Mutations in a minibinder directed at a VapC family toxin

The target was a bacterial VapC family toxin from a type II toxin-antitoxin system, with the sequence: MCEAKAQLSALIELLLWWLDDNPALSRAARELIAQPENTIFVSAATMWEIWLKASLGKLRLPAGFEPQLAAAGFESLPVSAAHARHIERLPWLHRDPFDRMLIAQAAVSGLTLLSANSALGAYGRMVHAV

The starting design was an 83-residue minibinder with the sequence: GMRIRSRKDLIRALLNNFDIFNGEPLGISASDIVVVDDDTDDTLDDVARKLRDALPEEYREEFSAHYRLFRLVFDYYDLDFGR

Predicted complex (target, then binder):
């Protein structure tokens, strides 16, 4: 019997550090993302966050970002009505709306959300601080 | 990239995000909405309701879900030029 493979998602900074081969990405996070048996989901909310921050001048995307993302082998994760409704059930331990959406998605869809912010672990076992 | 300077820019961003999420354009554009930058008493909620009501019934729940996220983002980044 094959063991279950991890179903992971990652907040925007971890995703960008991975794509940029940035040393800020912890060894633990790098090993989890690099593991071929793990599936890494990229939320439509994360893509929206990237686009919005770039359009506001708060985020600078390197040349070749889009083809690098496409080549990474990540799975798409759309935002459903169930995801959006679950945000209302989240306690106000954190205020960033994109982070709250990814936490809600992890809770609803059975994903483990990778985060460099250990405070988000207060939401429960669906958040893995790395 | 687009600079967000007005409610019209926010409405275009909402429509663009919803089209991406839904996987195809719905044929509703900002030019079809009677919203003049800084000239209307409609709140953002009022405009979103008008957009929602213009959609076929099967898209309305997902549109509302997208607007909920959109609204949270706008409030967080203080992008509300009116109400």
């Amino acid at each position: 019997m094959c063991e279950a493979k991890a179903q992971l998602s990652a907040l925007i900074e971890l995703l960008l550090w991975w794509l940029d081969d940035n040393p800020a990405l912890s060894r633990a996070a790098r090993e989890l993302i690099a593991q071929p048996e793990n599936t890494i989901f990229v939320s439509a909310a994360t893509m929206w966050e990237i686009w919005l921050k770039a359009s506001l001048g708060k985020l600078r995307l390197p040349a070749g970002f889009e083809p690098q993302l496409a080549a990474a082998g990540f799975e798409s994760l759309p935002v459903s009505a169930a995801h959006a409704r679950h945000i209302e059930r989240l306690p106000w331990l954190h205020r960033d709306p994109f982070d709250r959406m990814l936490i809600a998605q992890a809770a609803v869809s059975g994903l483990t959300l990778l985060s460099a912010n250990s405070a988000l672990g207060a939401y429960g076992r669906m958040v893995h601080a790395v | 990239g687009m600079r967000i300077r007005s409610r019209k820019d926010l409405i275009r961003a909402l429509l663009n995000n919803f089209d991406i999420f839904n996987g195809e354009p719905l044929g509703i554009s900002a030019s079809d909405i009677v919203v003049v930058d800084d000239d209307t008493d409609d709140t953002l909620d009022d405009v979103a309701r008008k957009l929602r009501d213009a959609l076929p019934e099967e898209y309305r729940e997902e549109f509302s879900a997208h607007y909920r996220l959109f609204r949270l983002v706008f409030d967080y980044y203080d992008l509300d030029f009116g109400r």

All structures and changes in binding were computed, and none was measured.

In the first trial, binder histidine 66 was mutated to leucine and leucine 69 to glutamate, and the predicted complex was far less stable than the starting one. Both lay in helix 3, where His66 had only grazed target Val79 but Leu69 had rested against target Trp48 and Met101. The variant could not be placed reliably, plausibly because a charge was costly to bury among these nonpolar side chains.

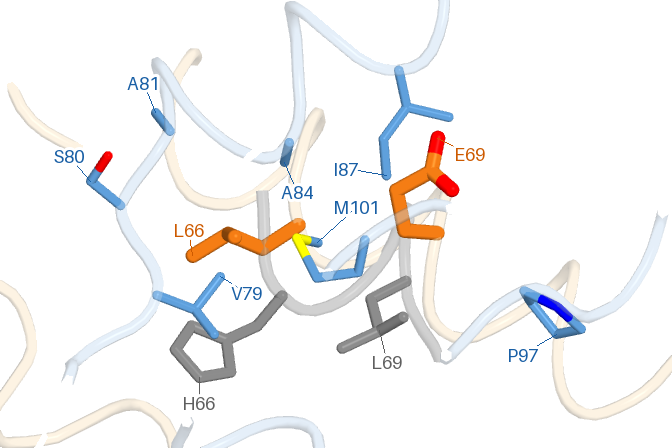
Leucine 69 to glutamate and histidine 66 to leucine, with old side chains in gray, new ones in orange, and target residues including Val79, Ile87 and Met101 in blue. Only one of the repeated predictions is pictured each time, with dashes for its possible hydrogen bonds; the text follows the consensus of the predictions, so the two can differ.

Carrying alanine 13 to tyrosine and glutamate 61 to tryptophan, the binder was predicted to bind about as strongly as the starting design. In helix 1, Tyr13 kept the alanine's contact with target Trp51 and added packing and a hydrogen bond with Trp48. Trp61 reached target Ala81 and Arg85, whereas the glutamate had lacked a steady partner. The added contacts brought no evident benefit, and neither mutation was kept.

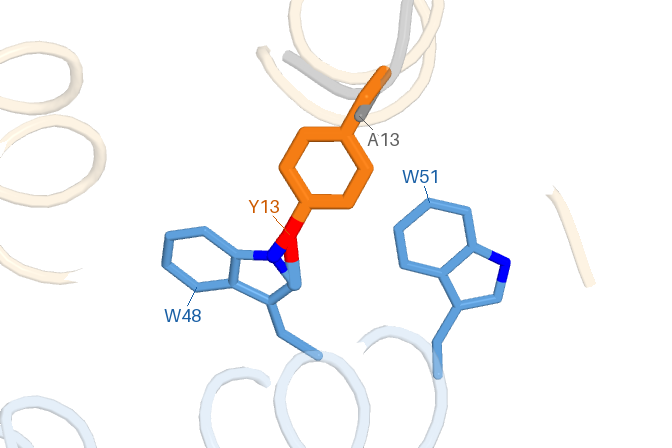
Alanine 13 to tyrosine, beside target Trp48 and Trp51.

With alanine 13 mutated to serine, glutamate 61 to histidine, tyrosine 76 to glutamine and leucine 79 to glutamate, the predicted interface was far worse. No dependable binding position emerged. Binder Tyr76 had lain across target Arg95, Asp96 and Pro97, so losing its broad ring may have mattered, although the four mutations could not be separated.

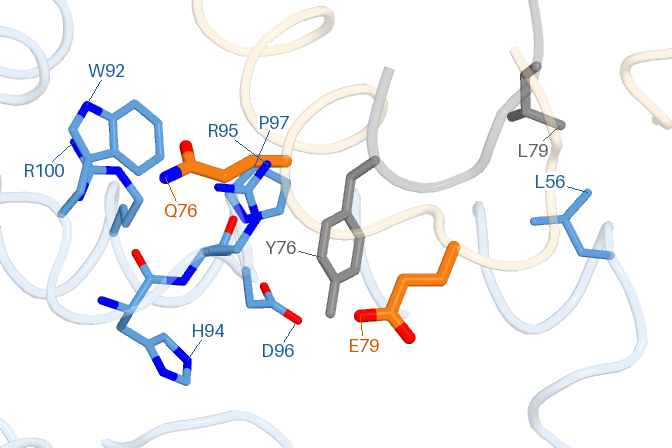
Tyrosine 76 to glutamine and leucine 79 to glutamate, overlaid on the earlier pose near target Leu56, Arg95, Asp96 and Pro97.

Mutating phenylalanine 21 to methionine and tyrosine 77 to glutamine was a large loss for predicted binding. Phe21 in helix 1 had contacted target Val79, while Tyr77 in helix 3 had covered target Leu52, Leu56 and Phe98. The new contacts were uncertain, but flexible chains probably replaced these rings poorly on such nonpolar surfaces.

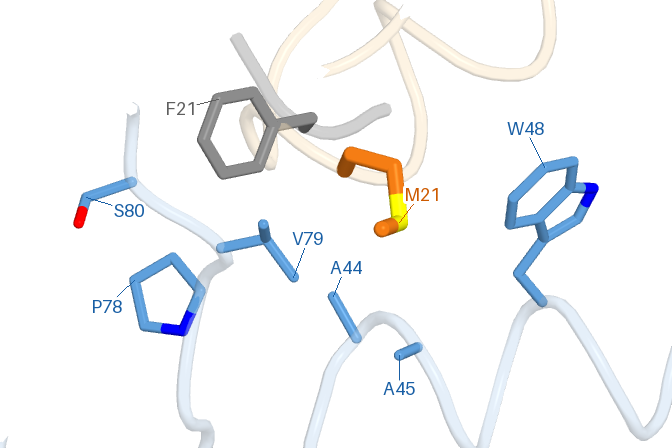
Phenylalanine 21 to methionine, near target Ala44, Ala45, Trp48 and Val79.

The binder bearing methionine 2 to glycine and tyrosine 77 to valine fell far short of the starting design in predicted binding. Its position on the target was unresolved. Glycine removed the loop side chain that had met target Trp51, and valine, although hydrophobic, may have been too short to cover the patch occupied by Tyr77.

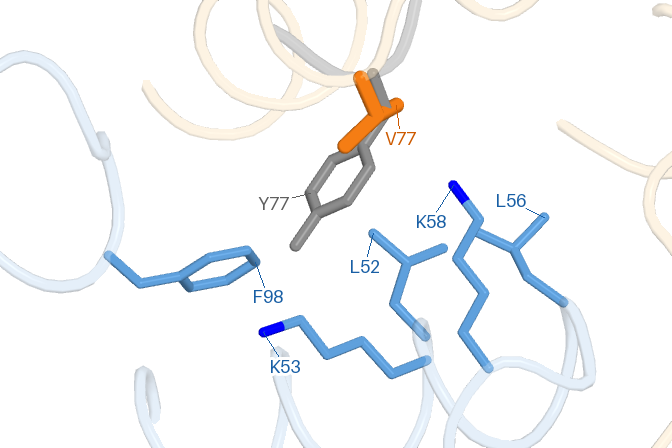
Tyrosine 77 to valine, near target Leu52, Leu56 and Phe98.

Following mutation of glycine 1 to methionine and leucine 69 to tryptophan, the modelled complex was more stable, and this became the best design so far. Where leucine had met target Trp48 and Met101, Trp69 lay against Ala45, Ile87, Phe98 and Met101 and hydrogen-bonded to the Pro97 backbone. Indole appeared to suit this pocket by combining a large nonpolar face with an NH donor. Met1 also made a new contact, with target Ala54, so it may have shared the credit.

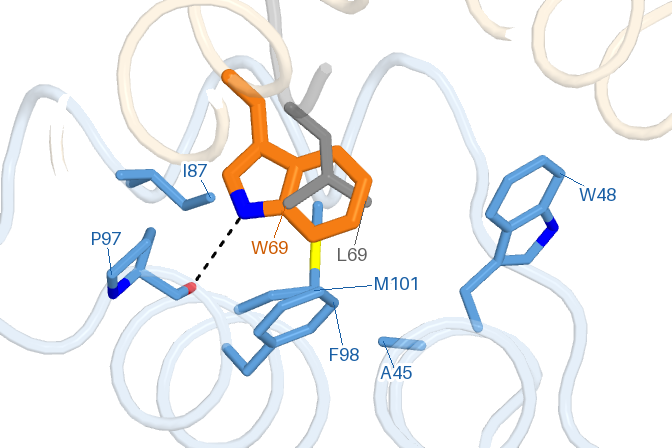
Leucine 69 to tryptophan, among target Ala45, Trp48, Ile87, Pro97, Phe98 and Met101.

Carrying methionine 2 to isoleucine, arginine 3 to tyrosine, glutamate 62 to tryptophan and tryptophan 69 to valine, the binder formed a far weaker predicted interaction than the best design so far. No reliable arrangement was found. Valine could neither fill the space of Trp69 nor replace its hydrogen bond, a plausible cause, although the mutated Met2 and Glu62 had also contacted the target, at Trp51 and Ala81.

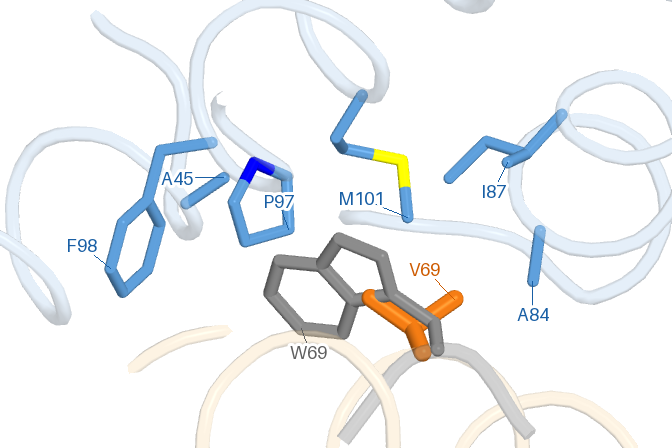
Tryptophan 69 to valine, near target Ile87, Pro97, Phe98 and Met101.

For glutamate 62 to methionine with histidine 66 to methionine, the computed interface was about equal to that of the best design so far. Met62 retained the contact with target Ala81 and added Ser80, while Met66 gave up Ser80 and only brushed Ala84. A hydrogen bond from binder Asn17 to target Trp48 also disappeared. Gains and losses may have cancelled, and the pair was not retained.

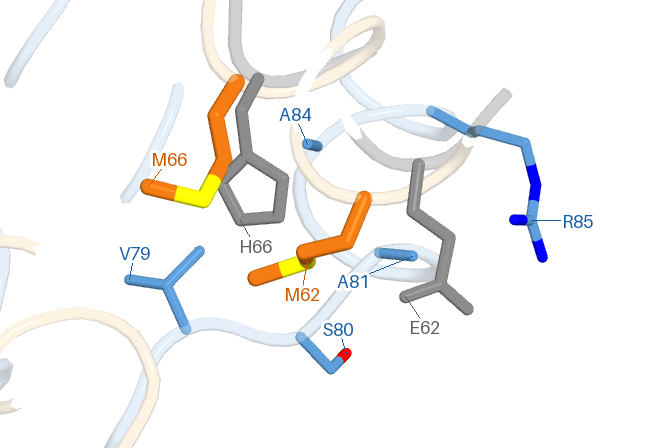
Histidine 66 and glutamate 62 to methionine, near target Ser80, Ala81 and Ala84.

Mutating leucine 72 to asparagine and leucine 79 to tyrosine was a loss for predicted binding. Leu72 had lightly touched target Ile87, Trp92 and Pro97, and the loop residue Leu79 had leaned on target Leu52 and Leu56. With the variant's placement uncertain, either a polar amide at a hydrophobic rim or crowding by the larger tyrosine remained a possible explanation.

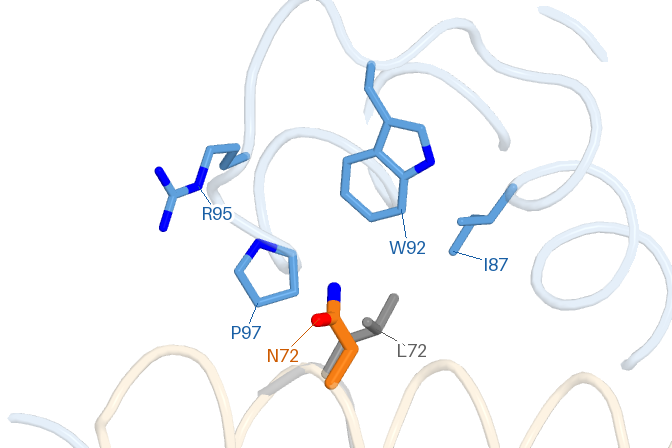
Leucine 72 to asparagine, near target Ile87, Trp92, Arg95 and Pro97.

The binder bearing methionine 2 to proline, asparagine 17 to phenylalanine, alanine 65 to leucine and tyrosine 67 to phenylalanine far outperformed the best design so far in predicted binding, and all four mutations were carried forward. Phe17 lost the asparagine's hydrogen bond to target Trp48 but set an aromatic ring against it, and Leu65 firmed up a slight contact with target Ala81. Pro2 relinquished target Trp51, while position 67 still had no steady partner. Elsewhere, binder Ile4 moved from target Trp51 to Leu56, and binder Asn16 engaged Trp48 and Trp51. Better nonpolar packing and a rearranged loop may both have helped.

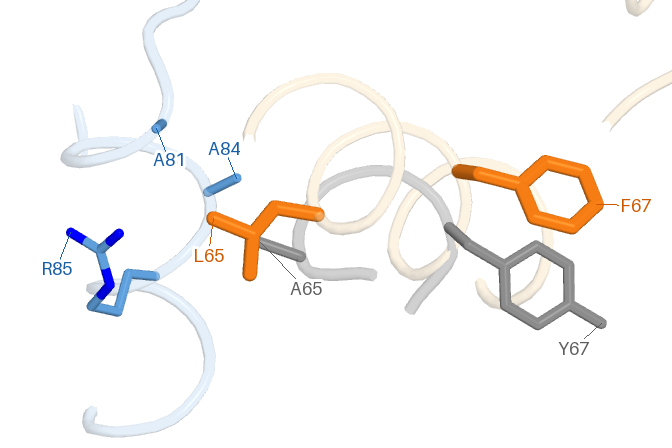
Alanine 65 to leucine and tyrosine 67 to phenylalanine, with target Ala81, Ala84 and Arg85.

Following mutation of arginine 12 to tyrosine, isoleucine 20 to phenylalanine, valine 73 to alanine and tyrosine 77 to aspartate, the predicted complex was far less stable. Ile20 had contacted target Ala44 and Trp48, Val73 had met Trp48, Pro97 and Phe98, and Tyr77 had covered Leu56 and Phe98. The variant found no convincing fit, perhaps because alanine left a gap and aspartate brought charge to a hydrophobic surface.

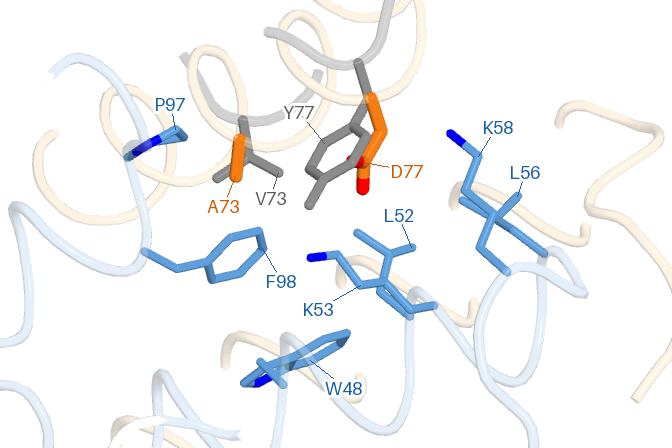
Tyrosine 77 to aspartate and valine 73 to alanine, near target Trp48, Leu56, Pro97 and Phe98.

Carrying arginine 3 to histidine and leucine 65 to valine, the binder was expected to interact more weakly than the best design so far. Arg3 had only skimmed target Leu56, whereas His3 rested on it and hydrogen-bonded to the Ser55 backbone. Val65 contacted target Ala84 and Arg85 as well as Ala81. These gains did not explain the decline, which may have reflected binder Phe21 parting from target Trp48 and binder Glu62 from Ala81.

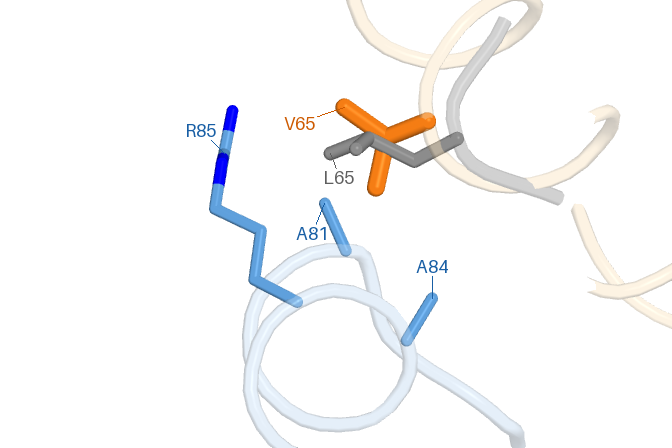
Leucine 65 to valine, beside target Ala81, Ala84 and Arg85.

With arginine 3 mutated to tryptophan and arginine 68 to isoleucine, the modelled interface was far worse. Trp3 gained packing against target Ser55 and Leu56, but Ile68 scarcely reached target Glu88, with which the arginine had formed a salt bridge. Losing that charge pair probably contributed, although binder Asn16 and Phe21 also lost interactions with target Trp48.

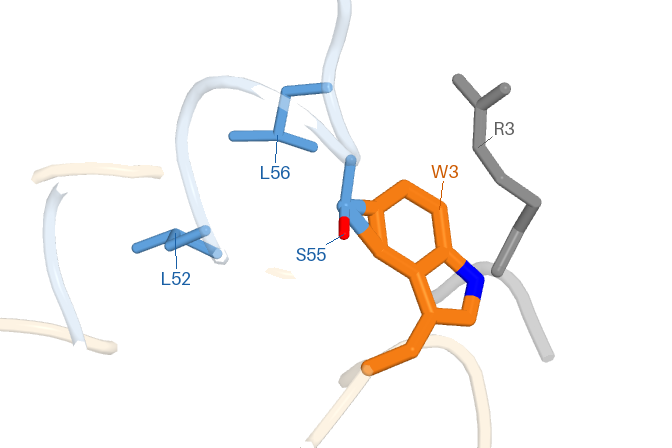
Arginine 3 to tryptophan near target Leu52, Ser55 and Leu56, with the old binder overlaid on the new pose.

Mutating proline 2 to isoleucine and arginine 12 to glutamine was a large loss for computed binding. Unlike proline, Ile2 contacted target Trp51, while Gln12 lost the arginine's faint contact with that ring. Binder Ile4 left target Leu56, and binder Asn16 left Trp48 and Trp51. Proline may therefore have helped by shaping the loop, although its effect was not isolated.

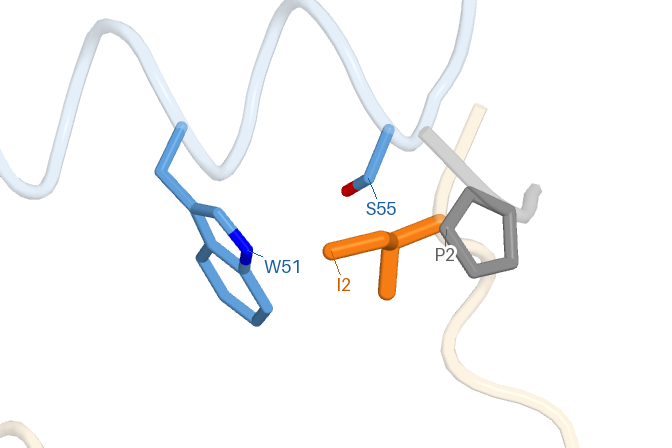
Proline 2 to isoleucine, near target Trp51 and Ser55.

The binder bearing proline 25 to arginine and valine 36 to isoleucine far surpassed the best design so far in predicted binding and replaced it. Arg25 reached target Pro78, whereas proline had made no steady contact, and loop position 36 remained without one. Binder Glu62 gained a hydrogen bond to the target Ala81 backbone and binder Tyr77 reached Lys58, although some interactions with target Trp48 were lost. Removing proline may also have eased strain in helix 1, but an indirect contribution from Ile36 could not be excluded.

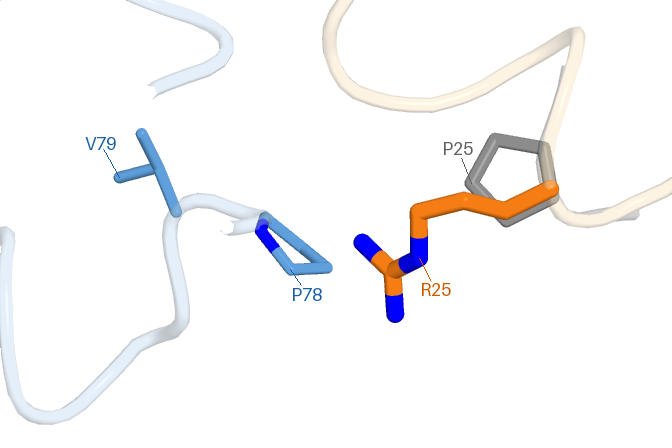
Proline 25 to arginine, beside target Pro78 and Val79.

Following mutation of arginine 12 to methionine and phenylalanine 21 to tyrosine, the computed complex was far less stable. Phe21 had nestled against target Ala44, Ala45 and Val79, but Tyr21 retained only Val79, suggesting that a hydroxyl fitted this nonpolar site poorly. Met12 lost the slight contact with target Trp51, and binder Arg25 separated from Pro78.

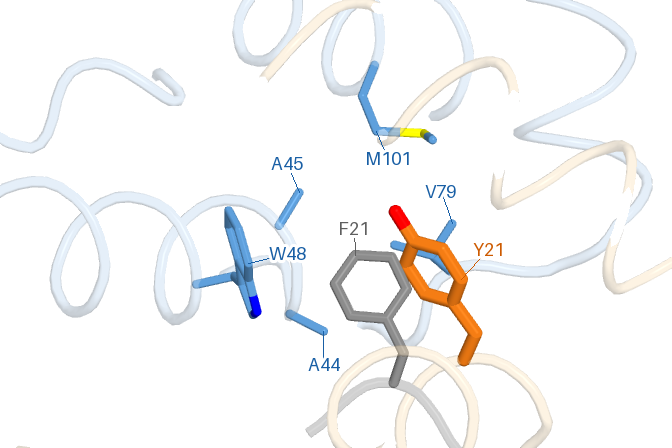
Phenylalanine 21 to tyrosine, near target Ala44, Ala45 and Val79.

Carrying glutamate 62 to histidine and phenylalanine 74 to valine, the binder formed a far weaker predicted interaction. His62 still touched target Ala81 but lost the backbone hydrogen bond and the contact with Ser80, while Val74 no longer reached target Trp48. Methionine had been tolerated at position 62, which pointed toward the missing Phe74 ring, though that trial preceded the Glu62 hydrogen bond.

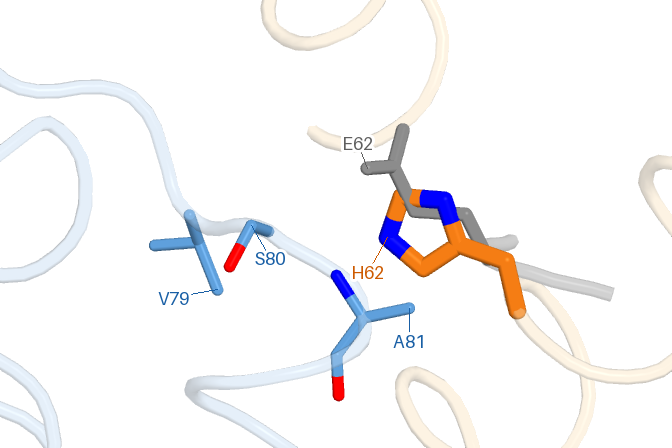
Glutamate 62 to histidine, beside target Val79, Ser80 and Ala81.

For proline 2 to phenylalanine with tryptophan 69 to glutamate, the predicted interface was far worse than that of the best design so far. Pro2 had merely brushed target Ser55, whereas Trp69 had filled the pocket lined by target Trp48, Ile87, Phe98 and their neighbours. As with the earlier glutamate at this position, no trustworthy binding mode emerged, consistent with a penalty for burying charge.

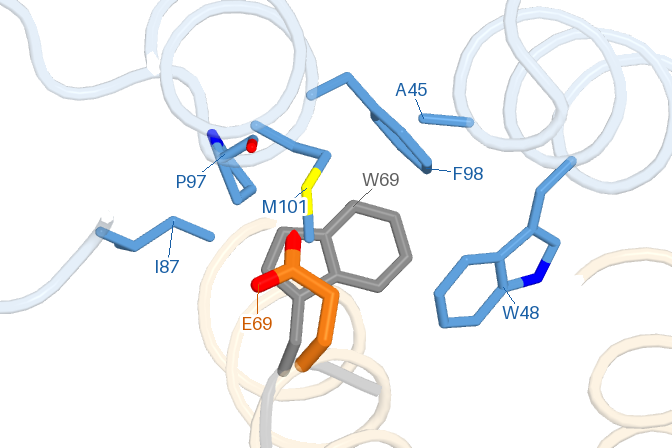
Tryptophan 69 to glutamate, among target Ala45, Trp48, Ile87, Pro97, Phe98 and Met101.

The best design overall was predicted to bind far better than the starting one. It combined glycine 1 to methionine, methionine 2 to proline, asparagine 17 to phenylalanine, proline 25 to arginine, valine 36 to isoleucine, alanine 65 to leucine, tyrosine 67 to phenylalanine and leucine 69 to tryptophan. Its interface was modelled with confidence, and its sequence was: MPRIRSRKDLIRALLNFFDIFNGERLGISASDIVVIDDDTDDTLDDVARKLRDALPEEYREEFSLHFRWFRLVFDYYDLDFGR

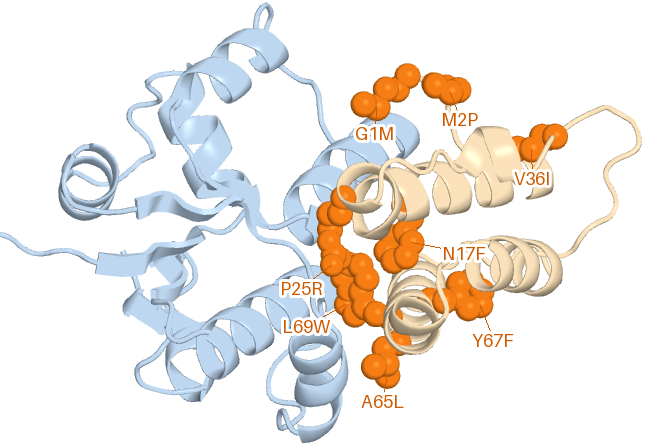
The final complex, with the target in pale blue, the binder in pale orange and side chains that differ from the start as orange spheres.

Taken together, the predictions favored a binder whose helices 1 and 3 covered the hydrophobic surface around target Trp48 and Phe98. Binder position 69 was best served by tryptophan, which filled a pocket and hydrogen-bonded to the target Pro97 backbone, while the nonpolar binder residues Phe17, Ile20, Phe70, Val73 and Phe74 surrounded target Trp48. Aromatic rings were favored on the flanks, with binder Phe21 against target Val79, Tyr76 against Pro97, and Tyr77 against Leu52 and Leu56. At the edges, the preferred design paired binder Arg68 with target Glu88, Glu62 and Leu65 with Ala81, and Arg25 with Pro78, and kept proline at position 2.

Because mutations always came in groups, these individual preferences remained inferences. The predictions disfavored variants with charged or small side chains at binder positions 69 and 77, replacements for the rings at 21, 74, 76 and 77, or loss of the Arg68 salt bridge, and they did not reward new peripheral contacts gained at the expense of established ones.